# Nanobody replacements against chemotaxis protein CheW

The target is chemotaxis protein CheW from a Gammaproteobacteria bacterium: MSEIEIEQLDIDDLTLTGEQYLLFNVAADTYAIPVTQIREIIEYTEPTQVPMTPDFVSGIINLRGGAVPVINLACKFEQDQQEITKRTCIIIAEVDGSENKRILGCLVDKVQQVRDIPEEAIEPAPKLGSTIDTRFIKNMAKINERFIIILDINNVLSLEELEIVEMMQENSLDV

The starting nanobody, numbered sequentially along its chain, is: QVQLQESGGGLVQPGGSLRLSCAASGTTSPPPFLGWYRQAPGKERELVASILSSGITGYAESVEGRFTISRDNVKNTLYLQMNSLKPEDTAMYYCRDLRRKSWGQGTQVTVSS

Modelled complex:
């Protein structure tokens, strides 16, 4: 591989600014996750409840024969849980596990769209006015005078909570 | 390994219409996130429209109401219907698998009187 080919590829990558984010709602706020961390989005399907799990764990769904734990983001963010509607979705996301990437379902009130968020629109979380635990926030974005919370999906679950989710996946073959 | 091929570009007068197609190969399942980008001379590529495998769509403000994105998950084909074309829509148009960051080679759209 020549230095010229590497340089040309790097130049092309650098001139393609902005990452693509999926925008979605939880309670009153708009959130974003990079699309590279999302496997798919499905319509709400009632998860099978699993005993002895934290309240923010809605349960497990069967996705094409695989067990996928579902996290209620409103509950995790200590927000009022909204009623389930026809707009309610489960975002199937990849998260860093203890050794491997894992698949996690995230219950959200509504999915909006995919957008580019340019680097100049991205700001650090402000010191004031955070509606959720700042550990969950990677950045803020301002688009058309509206603020969007860019989640750090890998920090939403603590290490202990992630272990619980991993055990649910490992132990659930078909329920 | 996803291969993307655009077609349907051309020269059109202001107010005209074109339909772009993008054939995807080298994948066993429909990509969850597809989009159309465009790049005008001297400008960066910008996302024009996006579509999820579920059918949810999004549009740049400059094209909303004029462009319609659609997909056929059986044929693995992405479409962009462009109506009411303006000279500022002149650009090379690319389809993209947004999750894998794969690009097509592009198809030129020129809107000129």
């Amino acid at each position: 591989m020549s230095e010229i080919e590497i340089e040309q590829l790097d130049i092309d990558d650098l001139t393609l600014t902005g990452e693509q984010y999926l925008l979605f709602n939880v309670a009153a706020d708009t959130y974003a996750i990079p699309v590279t961390q999302i496997r798919e989005i499905i319509e709400y399907t009632e998860p099978t409840q699993v005993p002895m799990t934290p309240d923010f764990v809605s349960g497990i769904i069967n996705l094409r024969g695989g067990a996928v734990p579902v996290i209620n983001l409103a509950c995790k963010f200590e927000q009022d849980q909204q009623e389930i509607t026809k707009r309610t979705c489960i975002i199937i996301a990849e998260v860093d596990g203890s050794e491997n990437k894992r698949i996690l379902g995230c219950l959200v009130d509504k999915v909006q769209q995919v957008r580019d968020i340019p680097e100049e629109a991205i700001e650090p979380a402000p010191k004031l006015g955070s509606t959720i635990d700042t550990r969950f926030i990677k950045n803020m974005a301002k688009i058309n005078e509206r603020f969007i919370i860019i989640l750090d999906i890998n920090n939403v679950l603590s290490l202990e909570e992630l272990e619980i989710v991993e055990m649910m996946q490992e132990n659930s073959l078909d329920v | 390994q996803v291969q993307l091929q655009e077609s349907g570009g051309g020269l059109v007068q202001p107010g005209g219409s074109l339909r772009l197609s993008c054939a995807a190969s080298g994948t066993t399942s429909p990509p969850p996130f597809l989009g159309w980008y465009r790049q005008a001379p001297g400008k960066e590529r910008e996302l024009v429209a996006s579509i999820l495998s579920s059918g949810i769509t999004g549009y740049a403000e400059s094209v909303e109401g004029r462009f319609t994105i659609s997909r056929d998950n059986v044929k693995n084909t992405l479409y962009l219907q462009m109506n009411s074309l303006k000279p500022e829509d002149t650009a090379m148009y690319y389809c993209r698998d947004l999750r894998r960051k794969s690009w097509g080679q592009g198809t030129q759209v020129t809107v000129s009187s």

Each effect rests on how a structure prediction model rates the interface, so structures and outcomes alike are computed, not measured.

## Step 1: P to L at position 32 and T to A at position 57

In the binder, P32 of CDR1 rests against target R39, while T57 of CDR2 only grazes target Q112 and Q113. The double replacement is predicted to be advantageous and becomes the parent, the design on which further steps build. L32 now lies against target E40, and A57 makes no lasting contact. Leucine may reach farther along this strand than proline can, although neither replacement is tested alone.

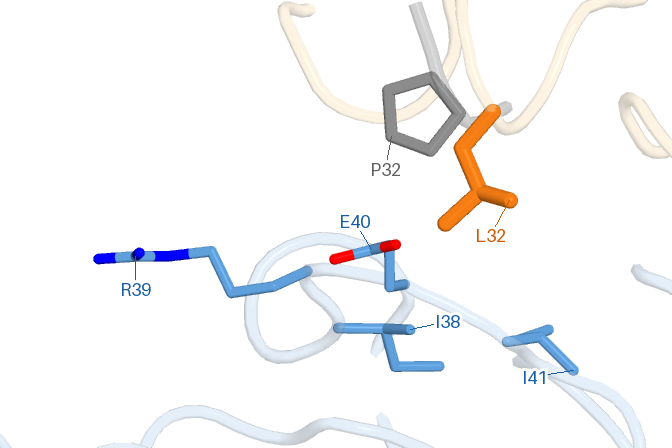
P to L at position 32 near target I38, R39, E40 and I41, with the old side chain gray, the new one orange and target residues blue. The close-ups each come from a single predicted structure, whose polar contacts are dashed; only those that persist from model to model count as bonds in the text.

## Step 2: R to N at position 99

R99 in the binder's CDR3 hydrogen-bonds to the backbone of target I38, close to the like charge of target R39. The variant scores below the parent and is set aside. N99 bonds to the backbone of target V35 instead. Arginine's reach to I38 appears to be worth more than any relief from charge repulsion.

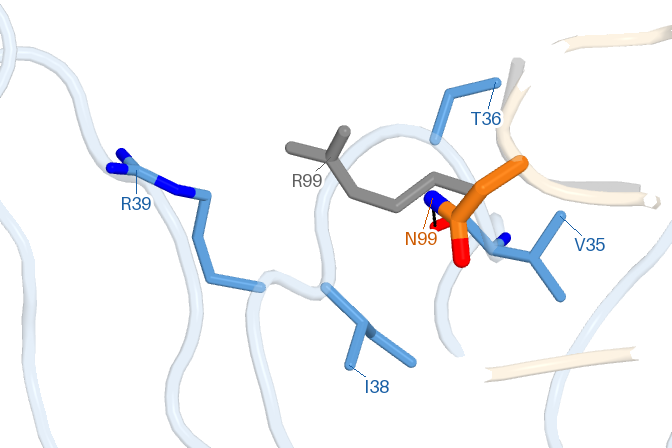
R to N at position 99, with target V35, T36, I38 and R39.

## Step 3: F to I at position 33 and S to T at position 50

Binder F33 in CDR1 sits against a hydrophobic patch of target V35, I38, I41 and V114, and S50 in CDR2 hydrogen-bonds to the V114 backbone. Together the replacements are predicted to diminish binding, so the parent stays.

I33 retains V35 and V114 but loses I38 and I41, while T50 keeps the backbone bond and adds nonpolar contact with V114. Elsewhere, binder Y37 loses its hydrogen bond to target D116, and binder L98 shifts from target V114 to Q20. Poorer coverage of the patch is a plausible cause, though T50 may contribute.

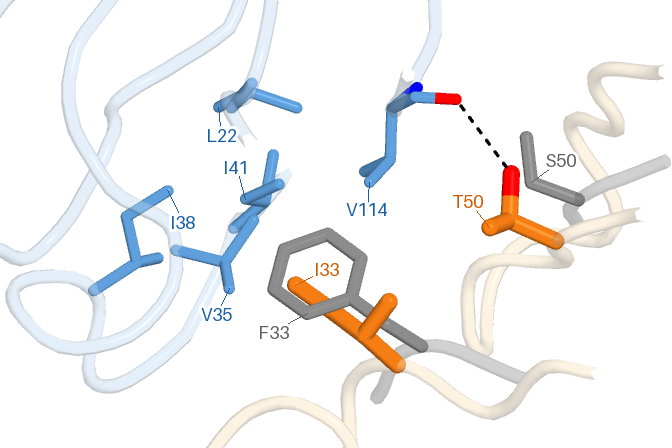
F to I at position 33 and S to T at position 50, with target L22, V35, I38, I41 and V114.

## Step 4: L to I at position 32 and A to F at position 57

Binder L32 contacts target E40, whereas A57 has no regular partner. The result is a large predicted loss, and neither replacement is kept. The model cannot place this variant reliably, so its contacts are unknown. Altered branching at 32 or added bulk at 57 could each disturb the fit.

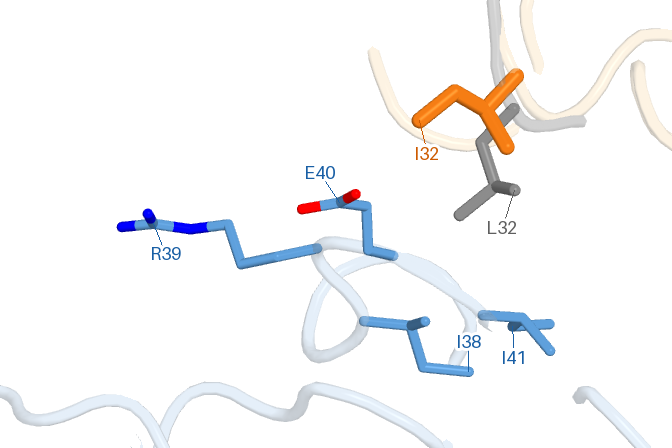
L to I at position 32, laid onto the parent's pose, with target I38, R39, E40 and I41.

## Step 5: F to Q at position 33

This replacement alone is made at the binder phenylalanine that covers target V35, I38, I41 and V114. By the model, the variant is far less likely to bind, and F33 stays. No dependable binding geometry emerges. A polar amide is probably a poor partner for these aliphatic side chains, which offer it no hydrogen bonds.

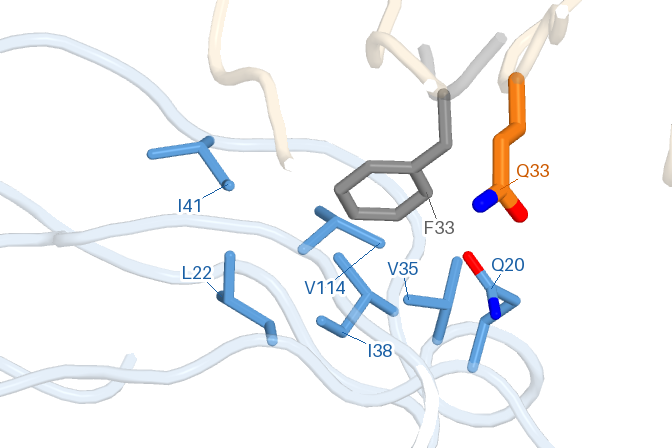
F to Q at position 33, with target Q20, L22, V35, I38, I41 and V114.

## Step 6: F to W at position 33

The same binder residue, lying against the target's valines and isoleucines, becomes a larger aromatic. Tryptophan scores far below the parent and is dropped. Its placement is uncertain, but the double ring may be too large for the space. Taken with the isoleucine and glutamine variants, this suggests that the patch selects for shape as well as hydrophobicity.

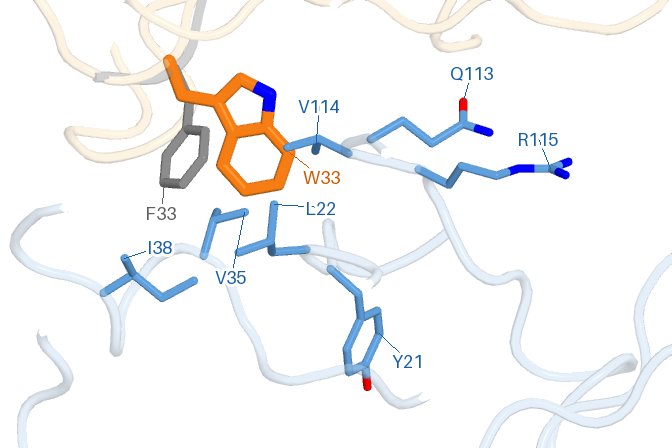
F to W at position 33, laid onto the parent's pose, with target Y21, L22, V35, I38, Q113, V114 and R115.

## Step 7: I to E at position 56

I56 in the binder's CDR2 lightly brushes target V111 and Q112. The replacement is predicted to be damaging and is not retained. E56 only skims Q112, and binder R96 loses its hydrogen bond to target Q20. A carboxylate likely suits the nonpolar surface of V111 less well than an aliphatic group does.

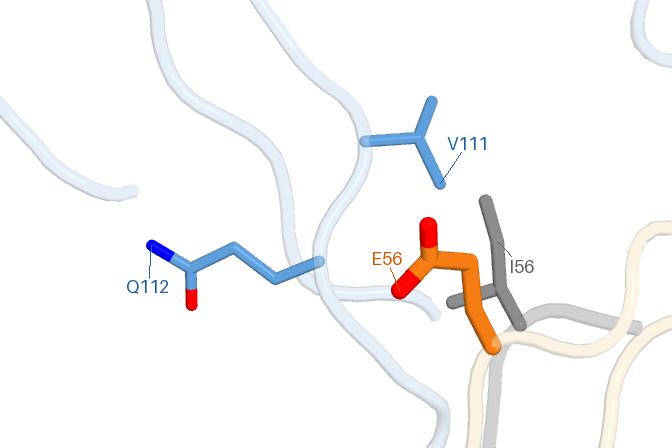
I to E at position 56, with target V111 and Q112.

## Step 8: I to L at position 56 and R to L at position 96

Binder I56 has only marginal contact with target V111 and Q112, while R96 in CDR3 leans on target L16 and hydrogen-bonds to Q20. The pair is predicted to be tolerated, scoring about level with the parent, which remains in place.

L56 settles against V111, and L96 has no steady partner. In the binder framework, Y37 gains contact with target Q20, and L47 forms a backbone hydrogen bond to target D116. These gains may offset the lost arginine contacts, which seem dispensable in this combination.

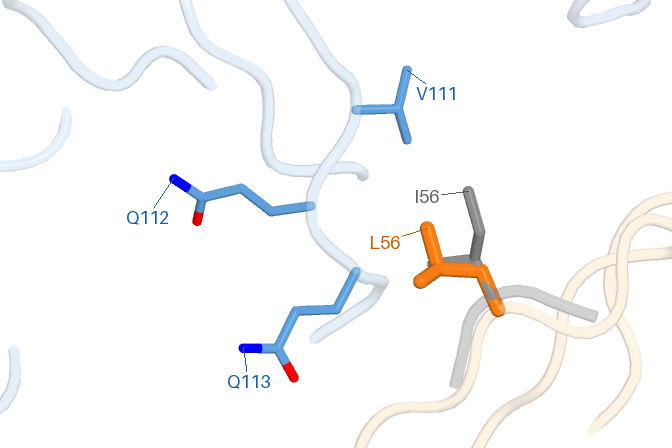
I to L at position 56, with target V111, Q112 and Q113.

## Step 9: L to I at position 32

Binder L32, which lies against target E40, is now replaced on its own. The outcome is a predicted loss, and leucine stays. I32 contacts target R39 instead, as the original proline did, so branching next to the backbone may hinder the reach to E40. The loss is milder than in step 4, suggesting that F57 added to the damage there.

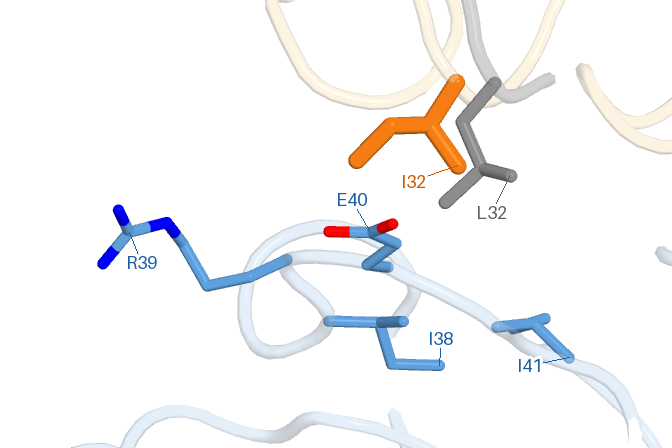
L to I at position 32, with target I38, R39, E40 and I41.

## Step 10: S to N at position 54 and G to N at position 58

In the binder's CDR2, S54 makes no consistent target contact and G58 just reaches target Q113. The two asparagines are predicted to diminish binding sharply and are discarded. The model finds no convincing arrangement for the complex. A side chain at 58 might crowd the target strand or strain the binder backbone, but an effect of N54 cannot be excluded.

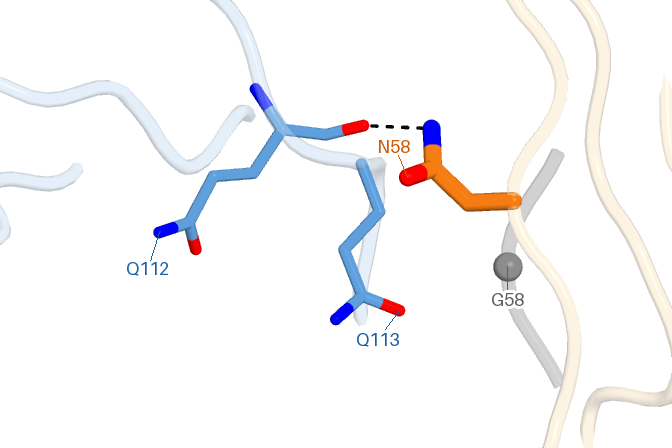
G to N at position 58, with target Q112 and Q113.

## Step 11: L to F at position 32 and K to R at position 101

Binder L32 rests on target E40, and K101 in CDR3 grazes target T36. This variant scores far below the parent, which is kept. There is no trustworthy pose to inspect. Because position 101 keeps its charge and is peripheral, the rigid ring at 32 is the likelier cause, though it is not isolated.

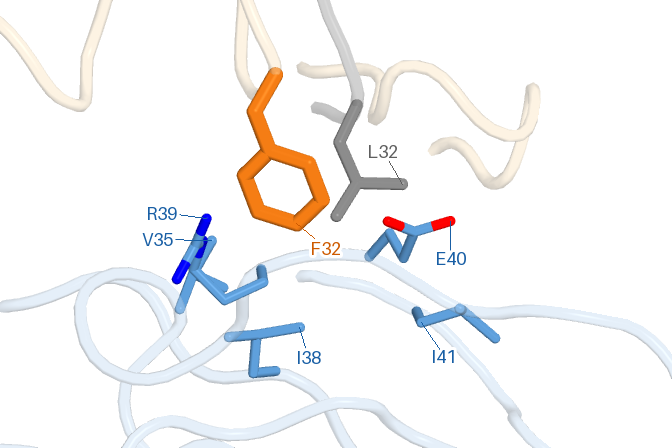
L to F at position 32, with target V35, I38, R39, E40 and I41.

## Step 12: I to F at position 56 and G to N at position 58

Binder I56 and G58 make glancing contact with the target strand, the former at V111 and Q112 and the latter at Q113. The combination is predicted to be severely damaging and is not carried forward. Its position on the target is unresolved. N58 is shared with step 10, which points toward a preference for glycine, although the bulk of F56 could also interfere.

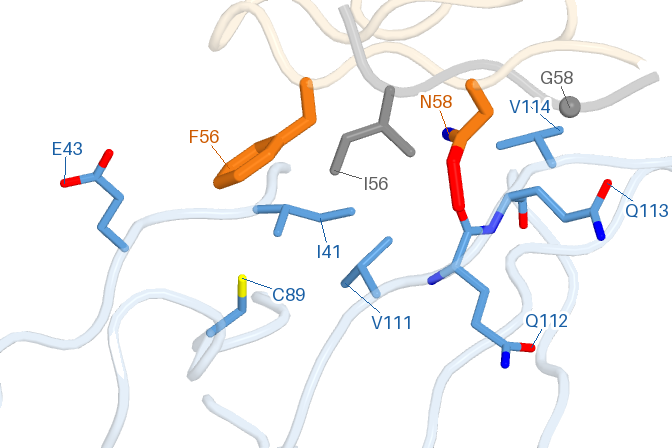
I to F at position 56 and G to N at position 58, with target I41, E43, C89, V111, Q112, Q113 and V114.

## Step 13: L to I at position 52

L52 in the binder's CDR2 only loosely touches target L22, I41, V111 and V114. Isoleucine is predicted to boost binding, and this variant becomes the parent. I52 sits firmly against I41 and V114, and binder S50 gains nonpolar contact with V114. Since the two isomers are alike in size and hydrophobicity, the gain probably comes from a closer fit to the patch that F33 also occupies.

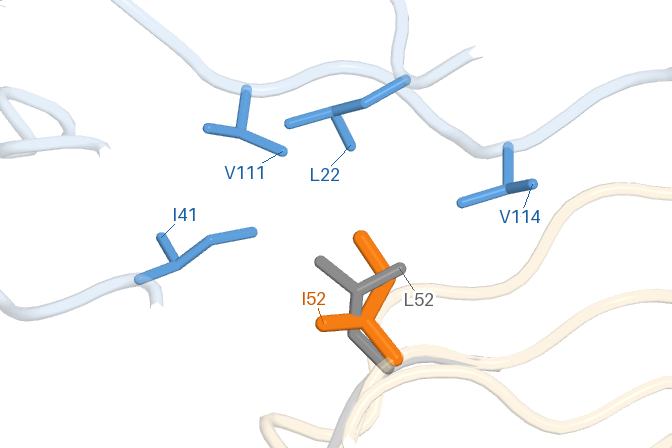
L to I at position 52, with target L22, I41, V111 and V114.

## Step 14: S to T at position 53 and R to T at position 100

Neither binder S53 in CDR2 nor R100 in CDR3 has a persistent target contact. The pair yields a predicted gain, and both threonines enter the parent. They make no steady contact either, so the contacts do not explain the result.

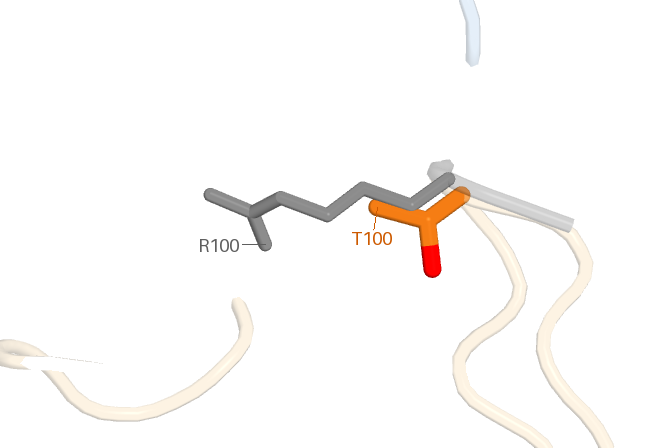
R to T at position 100, with no target residue close enough to be drawn.

## Step 15: L to F at position 32 and I to T at position 52

In the current parent, binder L32 contacts target I38 and E40, and I52 contacts target I41 and V114. The model rates the variant much less likely to bind, and the parent stands. No reliable pose is obtained. F32 may fit poorly, as suspected in step 11, and the smaller, polar T52 may weaken hydrophobic contact; their effects cannot be separated.

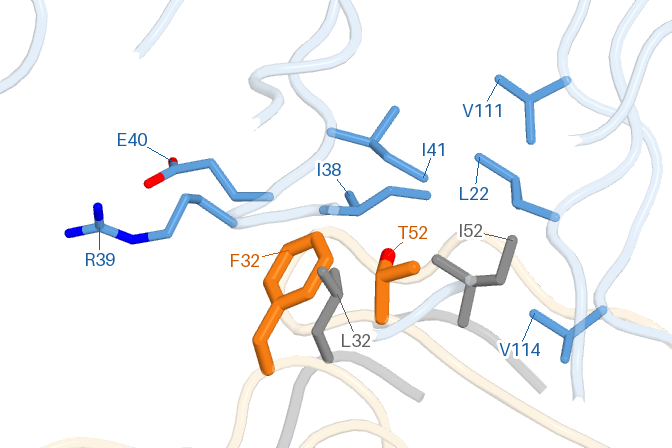
L to F at position 32 and I to T at position 52, with target L22, I38, R39, E40, I41, V111 and V114.

## The resulting design and what CheW favors

The best design comes from step 14 and carries L32, I52, T53, A57 and T100. It scores far above the starting nanobody, and its interface is predicted with confidence.

Its sequence is: QVQLQESGGGLVQPGGSLRLSCAASGTTSPPLFLGWYRQAPGKERELVASIITSGIAGYAESVEGRFTISRDNVKNTLYLQMNSLKPEDTAMYYCRDLRTKSWGQGTQVTVSS

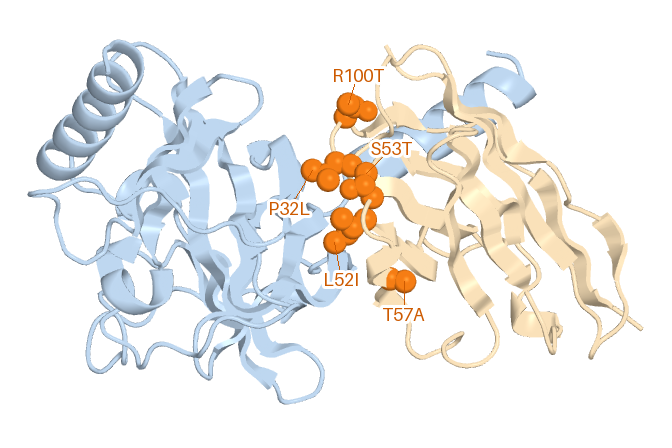
The whole final complex, with the target pale blue, the binder pale orange and side chains that differ from the start as orange spheres.

The predictions favor closely fitted hydrophobic side chains over target V35, I38, I41 and V114. In the binder, this means phenylalanine at 33 and isoleucine at 52, flanked by leucine at 32 against target I38 and E40 and an aliphatic residue at 56 against V111. Binder L98 adds contact with V114, and L47 lies along R115 and D116.

Modelled hydrogen bonds surround this core. Binder S50 and R99 engage the target backbone at V114 and I38, respectively, with arginine preferred to asparagine at 99. Binder Y37 bonds to target Q20 and D116, and binder E61 to N144, though neither position is varied. Binder R96 also bonds to Q20 but appears replaceable alongside L56.

The predictions argue against glutamine or tryptophan at binder position 33, isoleucine at 32 and glutamate at 56. Isoleucine at 33, phenylalanine at 32, 56 or 57, threonine at 52 and asparagine at 58 also look unfavorable, with less certainty because each appears only with another replacement.